# Minibinder mutations against a DUF1934 domain-containing protein

The target is a DUF1934 domain-containing protein from an Oscillospiraceae bacterium.

Target sequence: MKDNAIISLKTLQNIEGESEVNEIELKTKGTFAQKNGKFYIIYEESELTGFEDTTTTIKVTDDMVSMTRSGKFNSRMVFKCGQKRLCSYETPYGVIPVAVNPTRLESKLSEDGGQVNIEYTLDIDNSEYLRNRLNLTVEKTVG

Starting binder: MLFFFFWRLLRELGIKNASIRLDLADDHYLSVKIGGRTFPIAVDRDTSRDDLARAIREAYDRSRDRSTPLPVRV

Modelled complex:
């Protein structure tokens, strides 16, 4: 698979009801493609990102984003506003039930790249409740 | 969760106002900002998850120790 893009993922996370925010950002090389009116963003995870030997595929449609991990760690997280969904989230520490509730989804992608913004809450193992604001950017490179 | 490893580490340390930036596109580096202080950490293909966790913990400990008095001005 040939890298043709720089992919940046930035998330702002806070415990629900608290004002303190952690910011986590990844910048990596990957592949951006358009097929049948849908966009695909593909990159390799690593031990540094916590998911060695794993490929992440982000699929973006008009009203849905899915994040699928395939390889050593497998999961599928789906973001569609108005739908609370349960994800079996595979980690190096076991499989964790995560409930995902997106409250805002905005996609400004074209054949040249662009941005996706997702606001969502997470219920992690019925014990941790987080608010997340994700910004995904795609910058195609000259190949 | 996109960054499960970092989330877990920050939660275990009780850190709520950190900024972690991992750049794997051109130059491989990690930047950790805690308590207004920035701790750059060099990373490469051989840097393990344990090495990274240790580096972040050290940055957190140093950010809390910044109250050490400066030498008296003469």
């Amino acid at each position: 698979m040939k890298d043709n893009a720089i992919i940046s993922l930035k998330t702002l996370q806070n415990i629900e009801g608290e004002s303190e925010v952690n910011e986590i950002e990844l910048k990596t090389k990957g592949t951006f493609a358009q097929k049948n009116g849908k966009f695909y963003i593909i990159y390799e995870e690593s031990e540094l990102t916590g998911f060695e030997d794993t490929t992440t595929t982000i699929k973006v449609t008009d009203d849905m984003v899915s994040m699928t991990r395939s390889g050593k760690f497998n999961s599928r997280m789906v973001f569609k506003c108005g739908q609370k969904r349960l994800c079996s989230y595979e980690t190096p520490y076991g499989v964790i039930p995560v409930a995902v509730n997106p409250t805002r989804l905005e996609s400004k992608l074209s054949e040249d790249g662009g941005q996706v913004n997702i606001e969502y809450t997470l219920d992690i193992d019925n014990s941790e409740y987080l608010r997340n604001r994700l910004n995904l950017t795609v910058e195609k490179t000259v190949g | 969760m996109l960054f499960f490893f970092f989330w877990r580490l920050l939660r275990e340390l009780g850190i709520k106002n950190a900024s972690i930036r991992l750049d794997l596109a051109d130059d491989h580096y990690l930047s950790v900002k805690i308590g207004g202080r920035t701790f750059p950490i060099a990373v490469d293909r051989d840097t393990s998850r344990d090495d990274l966790a240790r580096a972040i913990r050290e940055a957190y400990d140093r950010s809390r120790d910044r109250s050490t008095p400066l030498p008296v001005r003469v």

All structures and effects on binding described here are computed rather than measured.

## Leu2→Pro

Leu2→Pro leaves predicted binding about level with the starting design, which remains the reference. Binder Leu2 rests against target Met67 and Leu134, and its backbone hydrogen-bonds to Arg69. Proline gives up those contacts and only grazes the target, suggesting that this terminal loop position is forgiving.

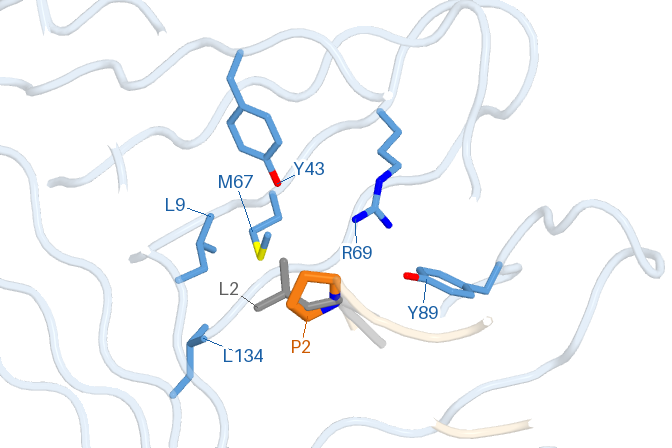
Leu2→Pro, with the old side chain in gray, the new one in orange, and target residues including Met67, Arg69 and Leu134 in blue. Throughout, dashed lines are the polar contacts of just the one model drawn; only those that persist from model to model count as bonds in the text.

## Ile20→Tyr

Predicted affinity falls sharply with Ile20→Tyr. Both residues, in the binder's first strand, pair backbone to backbone with target Glu23 and Glu25, so the contacts do not explain the loss. Isoleucine, compact and β-branched, may fit the strand's surroundings better than a large ring.

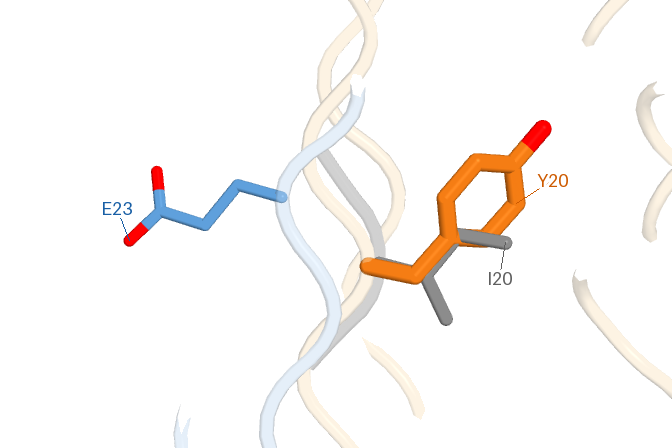
Ile20→Tyr beside target Glu23.

## Leu2→Pro/Trp7→Thr/Ser19→Thr/Arg49→Lys

Together, these mutations leave predicted binding essentially unchanged and are not kept. In the binder's first helix, Thr7 trades tryptophan's packing on target Ile124, Glu128 and Leu130 for a hydrogen bond to Gln13. Binder Pro2 lies against target Leu9 and Met67, Thr19 replaces a hydrogen bond to target Glu23 with packing, and Lys49 forms salt bridges with target Glu47 and Glu52. Gains and losses may cancel.

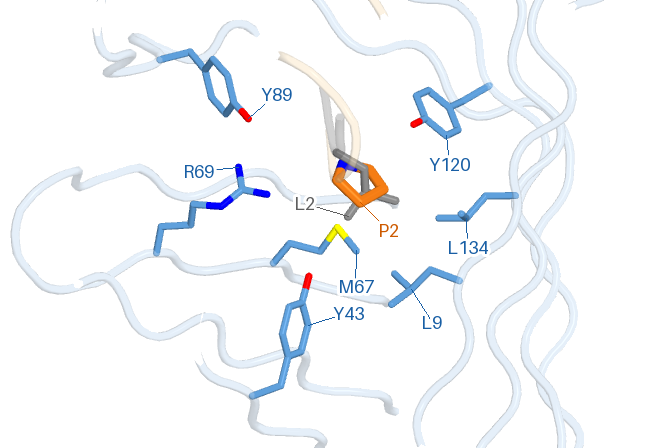
Leu2→Pro with target residues including Leu9, Met67 and Arg69.

## Ala25→Tyr

Ala25→Tyr is about neutral in silico. Like alanine, tyrosine in this binder loop touches target Ile6, Lys27 and Thr28. It adds packing on Lys29 but loses the backbone hydrogen bonds to Lys27 and Lys29, possibly an even exchange.

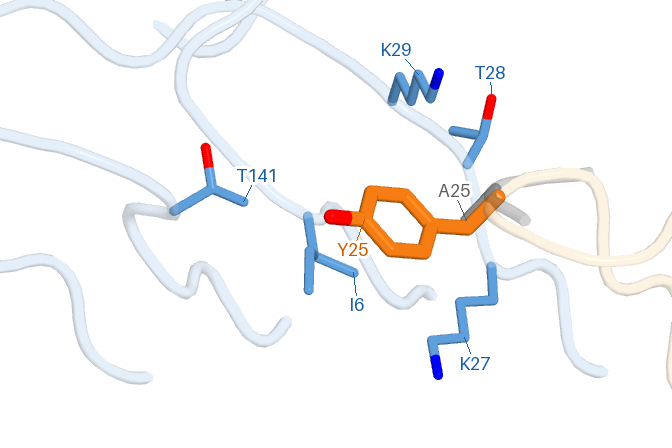
Ala25→Tyr near target Ile6, Lys27, Thr28 and Lys29.

## Leu2→Ser/Arg8→Met/Leu10→His/Arg21→Glu

This variant underperforms the reference in silico. Binder Ser2 hydrogen-bonds to target Thr11 instead of packing on Met67 and Leu134, Met8 loses target Tyr93, and His10 touches target Ile15 rather than Asn22. Binder Glu21 brings a negative charge close to target Glu25. Repulsion and lost packing are both plausible causes, but neither is isolated.

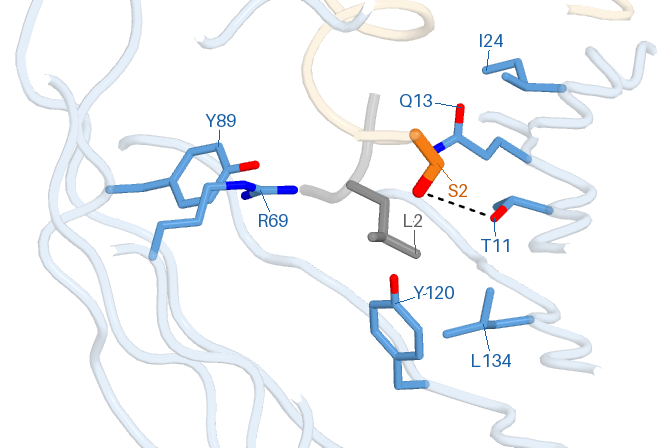
Leu2→Ser with target residues including Thr11, Arg69 and Leu134.

## Phe3→Tyr/Lys16→Arg/Ile20→Arg/Asp23→Asn

The combination brings a large predicted loss, and the binder can no longer be placed reliably. In the reference, binder Phe3 sits among target Leu9, Thr11, Ile24 and Leu26, Lys16 forms a salt bridge with target Glu18, and Asp23 touches target Lys27. Replacing binder Ile20 is suspect given the earlier tyrosine result, though a hydroxyl in Phe3's largely nonpolar site could also cost.

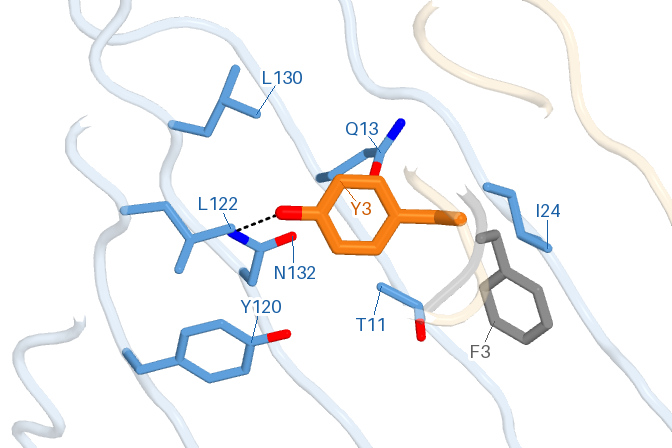
Phe3→Tyr with target residues including Thr11, Gln13 and Ile24.

## Met1→Trp/Arg8→Trp/Leu22→Phe/Ser48→Asn

Predicted binding is greatly reduced by this set. Binder Trp1 keeps target Tyr89 and reaches further, to Met67, Arg69 and Met77 among others, while binder Trp8, Phe22 and Asn48 retain their predecessors' contacts. Elsewhere, binder Phe4 stops packing on target Ile96, and Arg11 on target Glu128. The added bulk may disturb the fit, but the contacts hardly account for so large a drop.

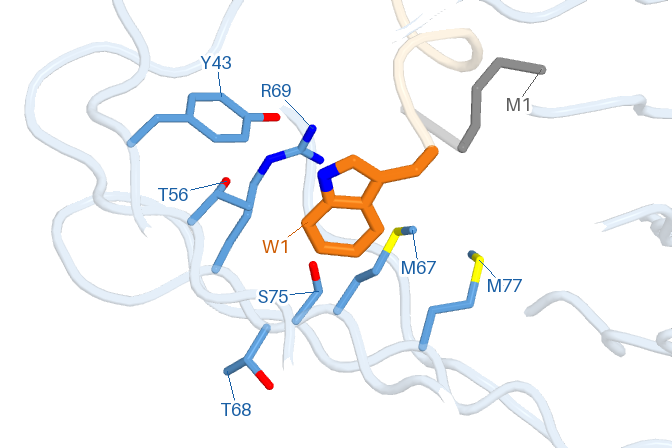
Met1→Trp with target residues including Thr56, Met67, Arg69 and Met77.

## Tyr29→Glu

Predicted affinity rises with Tyr29→Glu, and this variant becomes the reference. Neither residue, in the binder's second strand, makes lasting contact with the target. Binder Phe3 picks up target Glu25, while binder Arg49 loses its backbone hydrogen bond to target Glu47. These shifts offer no clear explanation, and the benefit may be indirect, through the binder's fold or charge.

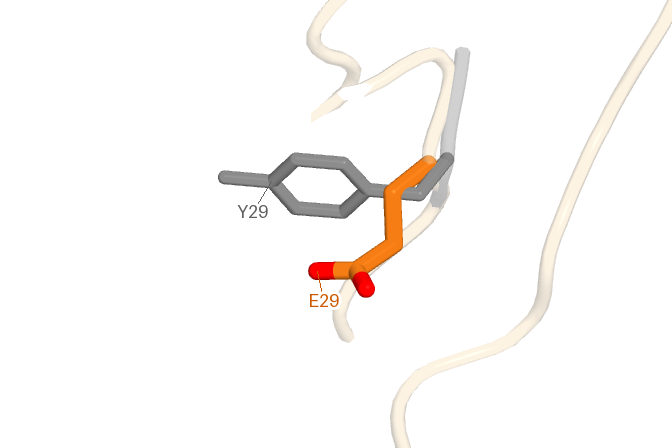
Tyr29→Glu, with no target residue close enough to draw.

## Phe5→Asn/Arg8→Asn/Ala18→Glu/Asp23→Trp

Against the new reference, these mutations produce a steep predicted loss. Binder Glu18 keeps the backbone bonds to target Asn22 and Glu23, and Trp23 still meets target Lys27. In the binder's first helix, Asn5 touches target Gly50, Asn8 nearly loses target Tyr93, and Trp7 moves from target Ile124 and Leu130 to Asn22 and Ile24. A less favorably seated helix may contribute.

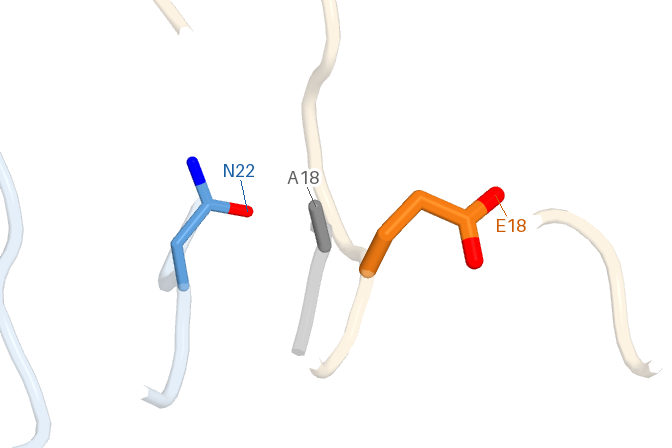
Ala18→Glu beside target Asn22.

## Thr47→Ile

Thr47→Ile reduces predicted binding. Either side chain in this binder loop leans on target Leu48, so the added hydrophobicity wins no new partner. Further away, binder Phe3 loses target Glu25, and Trp7 again leaves target Ile124 and Leu130. That departure is an uncertain explanation, since the Thr7 variant gives up the same contacts without a net penalty.

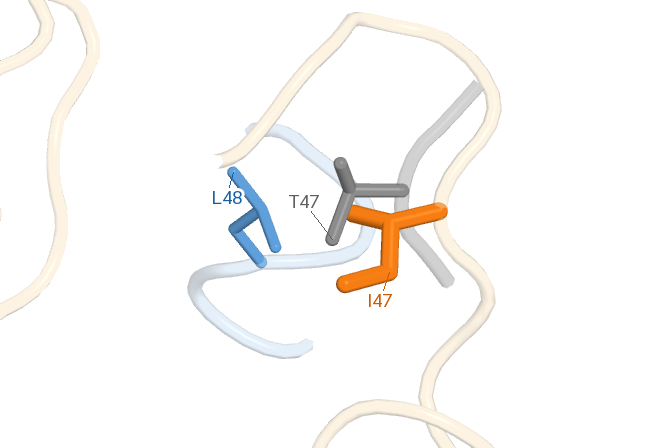
Thr47→Ile beside target Leu48.

## Phe4→Tyr/Phe6→Tyr/Arg11→Met/His28→Pro

This variant outperforms the reference in silico and replaces it, carrying all four mutations forward with Glu29. Binder Tyr4 loses target Phe51 but keeps Tyr89, Thr91, Tyr93 and Ile96. Binder Tyr6 exchanges packing on target Ile24 for a hydrogen bond to the Leu48 backbone, which phenylalanine's side chain cannot make.

Binder Met11 gives up the salt bridge with target Glu128 to lie against Ile15, and Pro28 reaches target Leu48, where histidine had no stable contact. Binder Ala25 also shifts its backbone bonding from target Lys27 to Lys29. A fuller grip around Leu48 may help, but the credit belongs to the set.

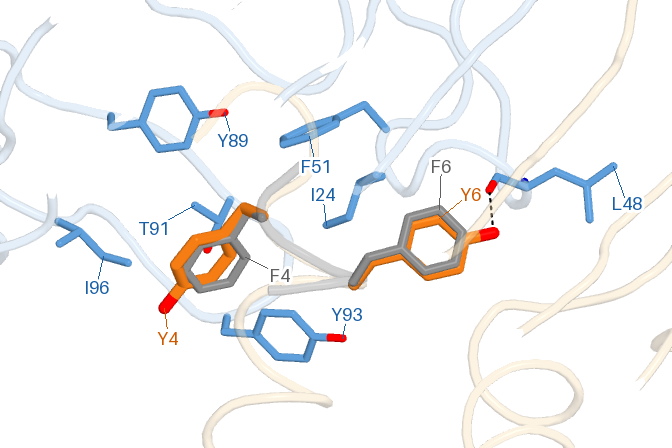
Phe4→Tyr/Phe6→Tyr with target residues including Ile24, Leu48, Tyr89 and Tyr93.

## Ala25→Ile

Predicted affinity holds about steady with Ala25→Ile, so alanine stays. Isoleucine extends the binder loop's packing from target Lys27 to Ile6, Thr28 and Lys29, but the backbone hydrogen bond to Lys29 disappears. As with tyrosine, extra packing seems only to offset lost bonding.

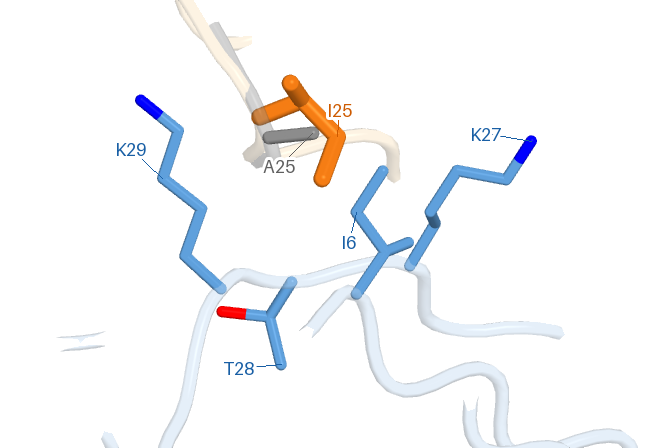
Ala25→Ile near target Ile6, Lys27, Thr28 and Lys29.

## Arg21→Lys

Arg21→Lys makes no appreciable difference to predicted binding. In the reference, this arginine of the binder's first strand lies near target Lys27, another positive charge. Lysine keeps that charge and merely brushes target Glu25, so neither side chain appears to contribute much.

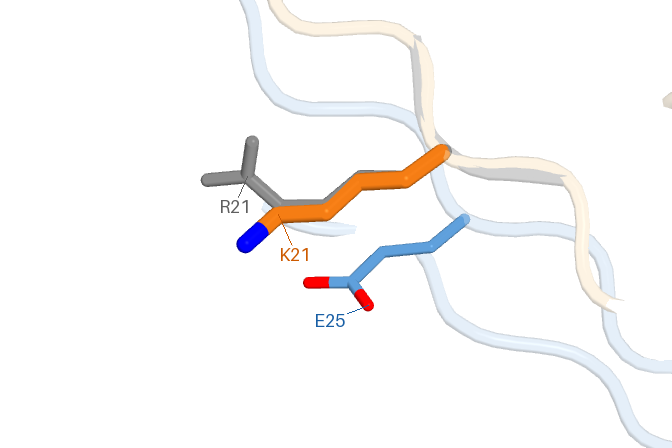
Arg21→Lys beside target Glu25.

## Ser48→Val

With Ser48→Val, predicted binding is effectively unchanged. Valine in this binder loop settles against target Glu47, which serine only skims, and neighboring binder Arg49 gains a salt bridge to the same glutamate. Such ion pairs compete with water, which may explain the lack of benefit.

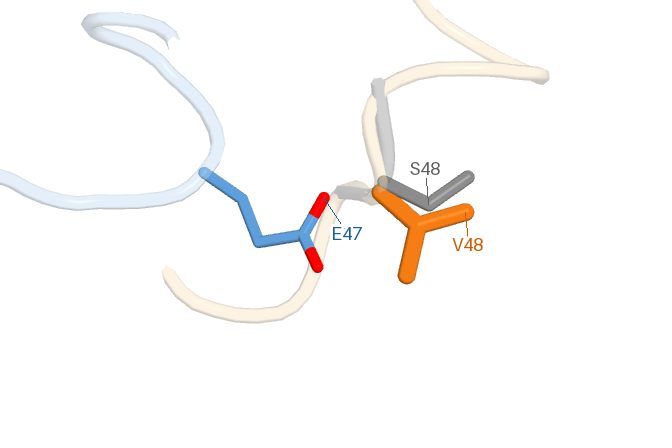
Ser48→Val beside target Glu47.

## Met1→Lys/Leu10→Met/Lys16→Phe/Arg21→Gly

Predicted affinity falls heavily for this variant, which has no dependable bound model. In the reference, binder Met1 nestles among target Met77, Tyr89, Val98, Leu122 and Ile124, probably a poor home for a charge. Binder Phe16 cannot reproduce the salt bridge to target Glu18, Gly21 may loosen the pairing strand, and Met10 replaces a leucine that touches target Asn22. Their shares of the loss are unknown.

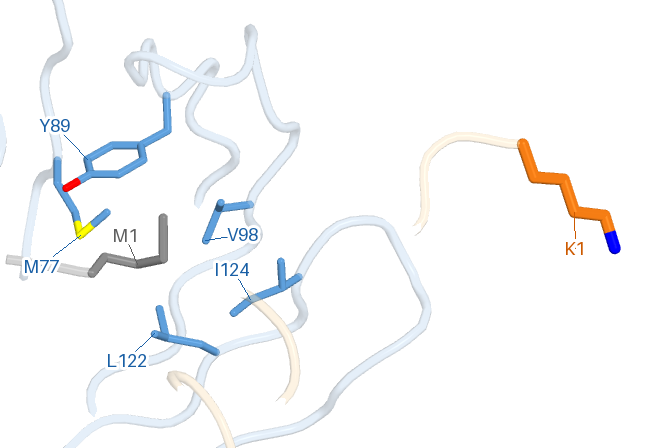
Met1→Lys laid onto the reference pose, with target Met77, Tyr89, Val98, Leu122 and Ile124.

## Leu24→Phe/Asp26→Leu/Val43→Ile/Ser48→Val

These loop mutations give a predicted loss. Binder Phe24 keeps leucine's contacts and adds target Leu48 and Thr49, Ile43 stays on target Leu48, Val48 meets target Glu47, and binder Leu26 finds no steady partner. Meanwhile, binder Met1, Tyr4 and Leu22 lose target Leu122, Tyr89 and Leu48, respectively. The larger side chains may displace established packing.

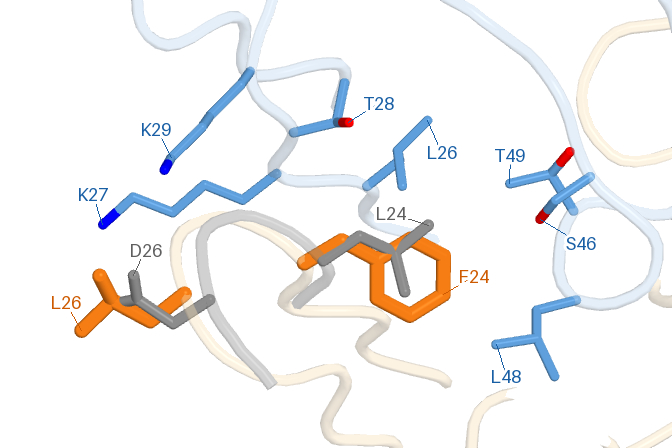
Leu24→Phe/Asp26→Leu with target residues including Leu26, Lys27, Lys29 and Leu48.

## Phe3→Val/Ala18→Gly/Ala25→Leu/Leu52→Tyr

In silico, this set roughly matches the reference and is not adopted. Binder Val3 retains only target Ile24 from phenylalanine's site, while Gly18 preserves its backbone bonds. Binder Leu25 adds target Ile6 and Thr28, and Tyr52, in the second helix, hydrogen-bonds to the backbone of target Glu47 and Leu48. These additions may compensate for the missing ring.

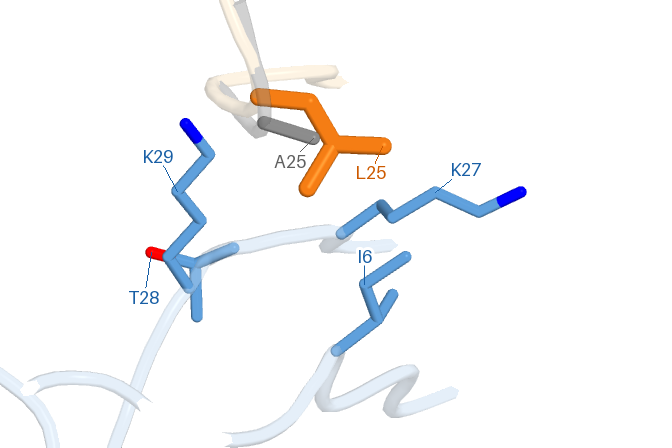
Ala25→Leu near target Ile6, Lys27, Thr28 and Lys29.

## Arg37→Ile

Arg37→Ile yields neither a clear predicted gain nor a loss, and the reference stands. Neither side chain, in the binder's third strand, engages the target steadily, which fits a neutral result.

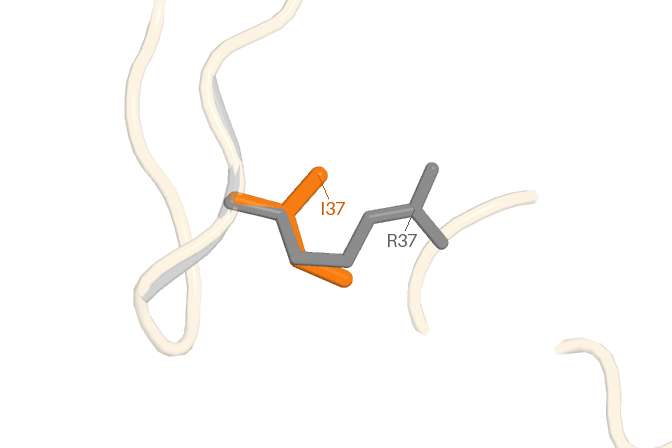
Arg37→Ile, with no target residue within drawing range.

## Phe4→Tyr/Phe6→Tyr/Arg11→Met/His28→Pro/Tyr29→Glu

The best design overall carries these five mutations. Its predicted binding is improved over the start, and its interface is modelled with confidence.

Final binder: MLFYFYWRLLMELGIKNASIRLDLADDPELSVKIGGRTFPIAVDRDTSRDDLARAIREAYDRSRDRSTPLPVRV

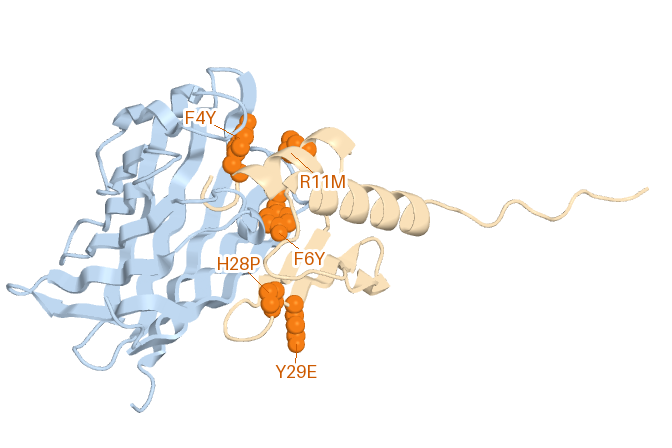
The final complex, with the target in pale blue, the binder in pale orange and the mutated side chains as orange spheres.

The predictions favor a binder whose residues 15 to 25 run along target Val21 to Lys29, held largely by backbone hydrogen bonds. Keep binder Ile20, since both variants replacing it fare much worse. Binder Lys16 complements target Glu18, while position 25 accepts larger side chains without benefit.

At the binder's N-terminus, the favored models place nonpolar Met1 and Phe3 on the target's hydrophobic sheet, an aromatic residue at position 4 against target Tyr89 and Tyr93, and Met11 on target Ile15. Binder position 2 tolerates proline. Target Leu48 is a further anchor, surrounded by binder Leu22, Pro28, Val43, Thr47 and Leu52, with Tyr6 bonding to its backbone. Threonine is preferred to isoleucine at binder position 47, and Glu29 is worth keeping despite lying off the interface.

Less certainly, because the evidence comes from combined mutations, the predictions argue against lysine at binder position 1, glutamate or glycine at 21, and several bulky substitutions at once. Extra contacts alone are a poor guide to predicted affinity.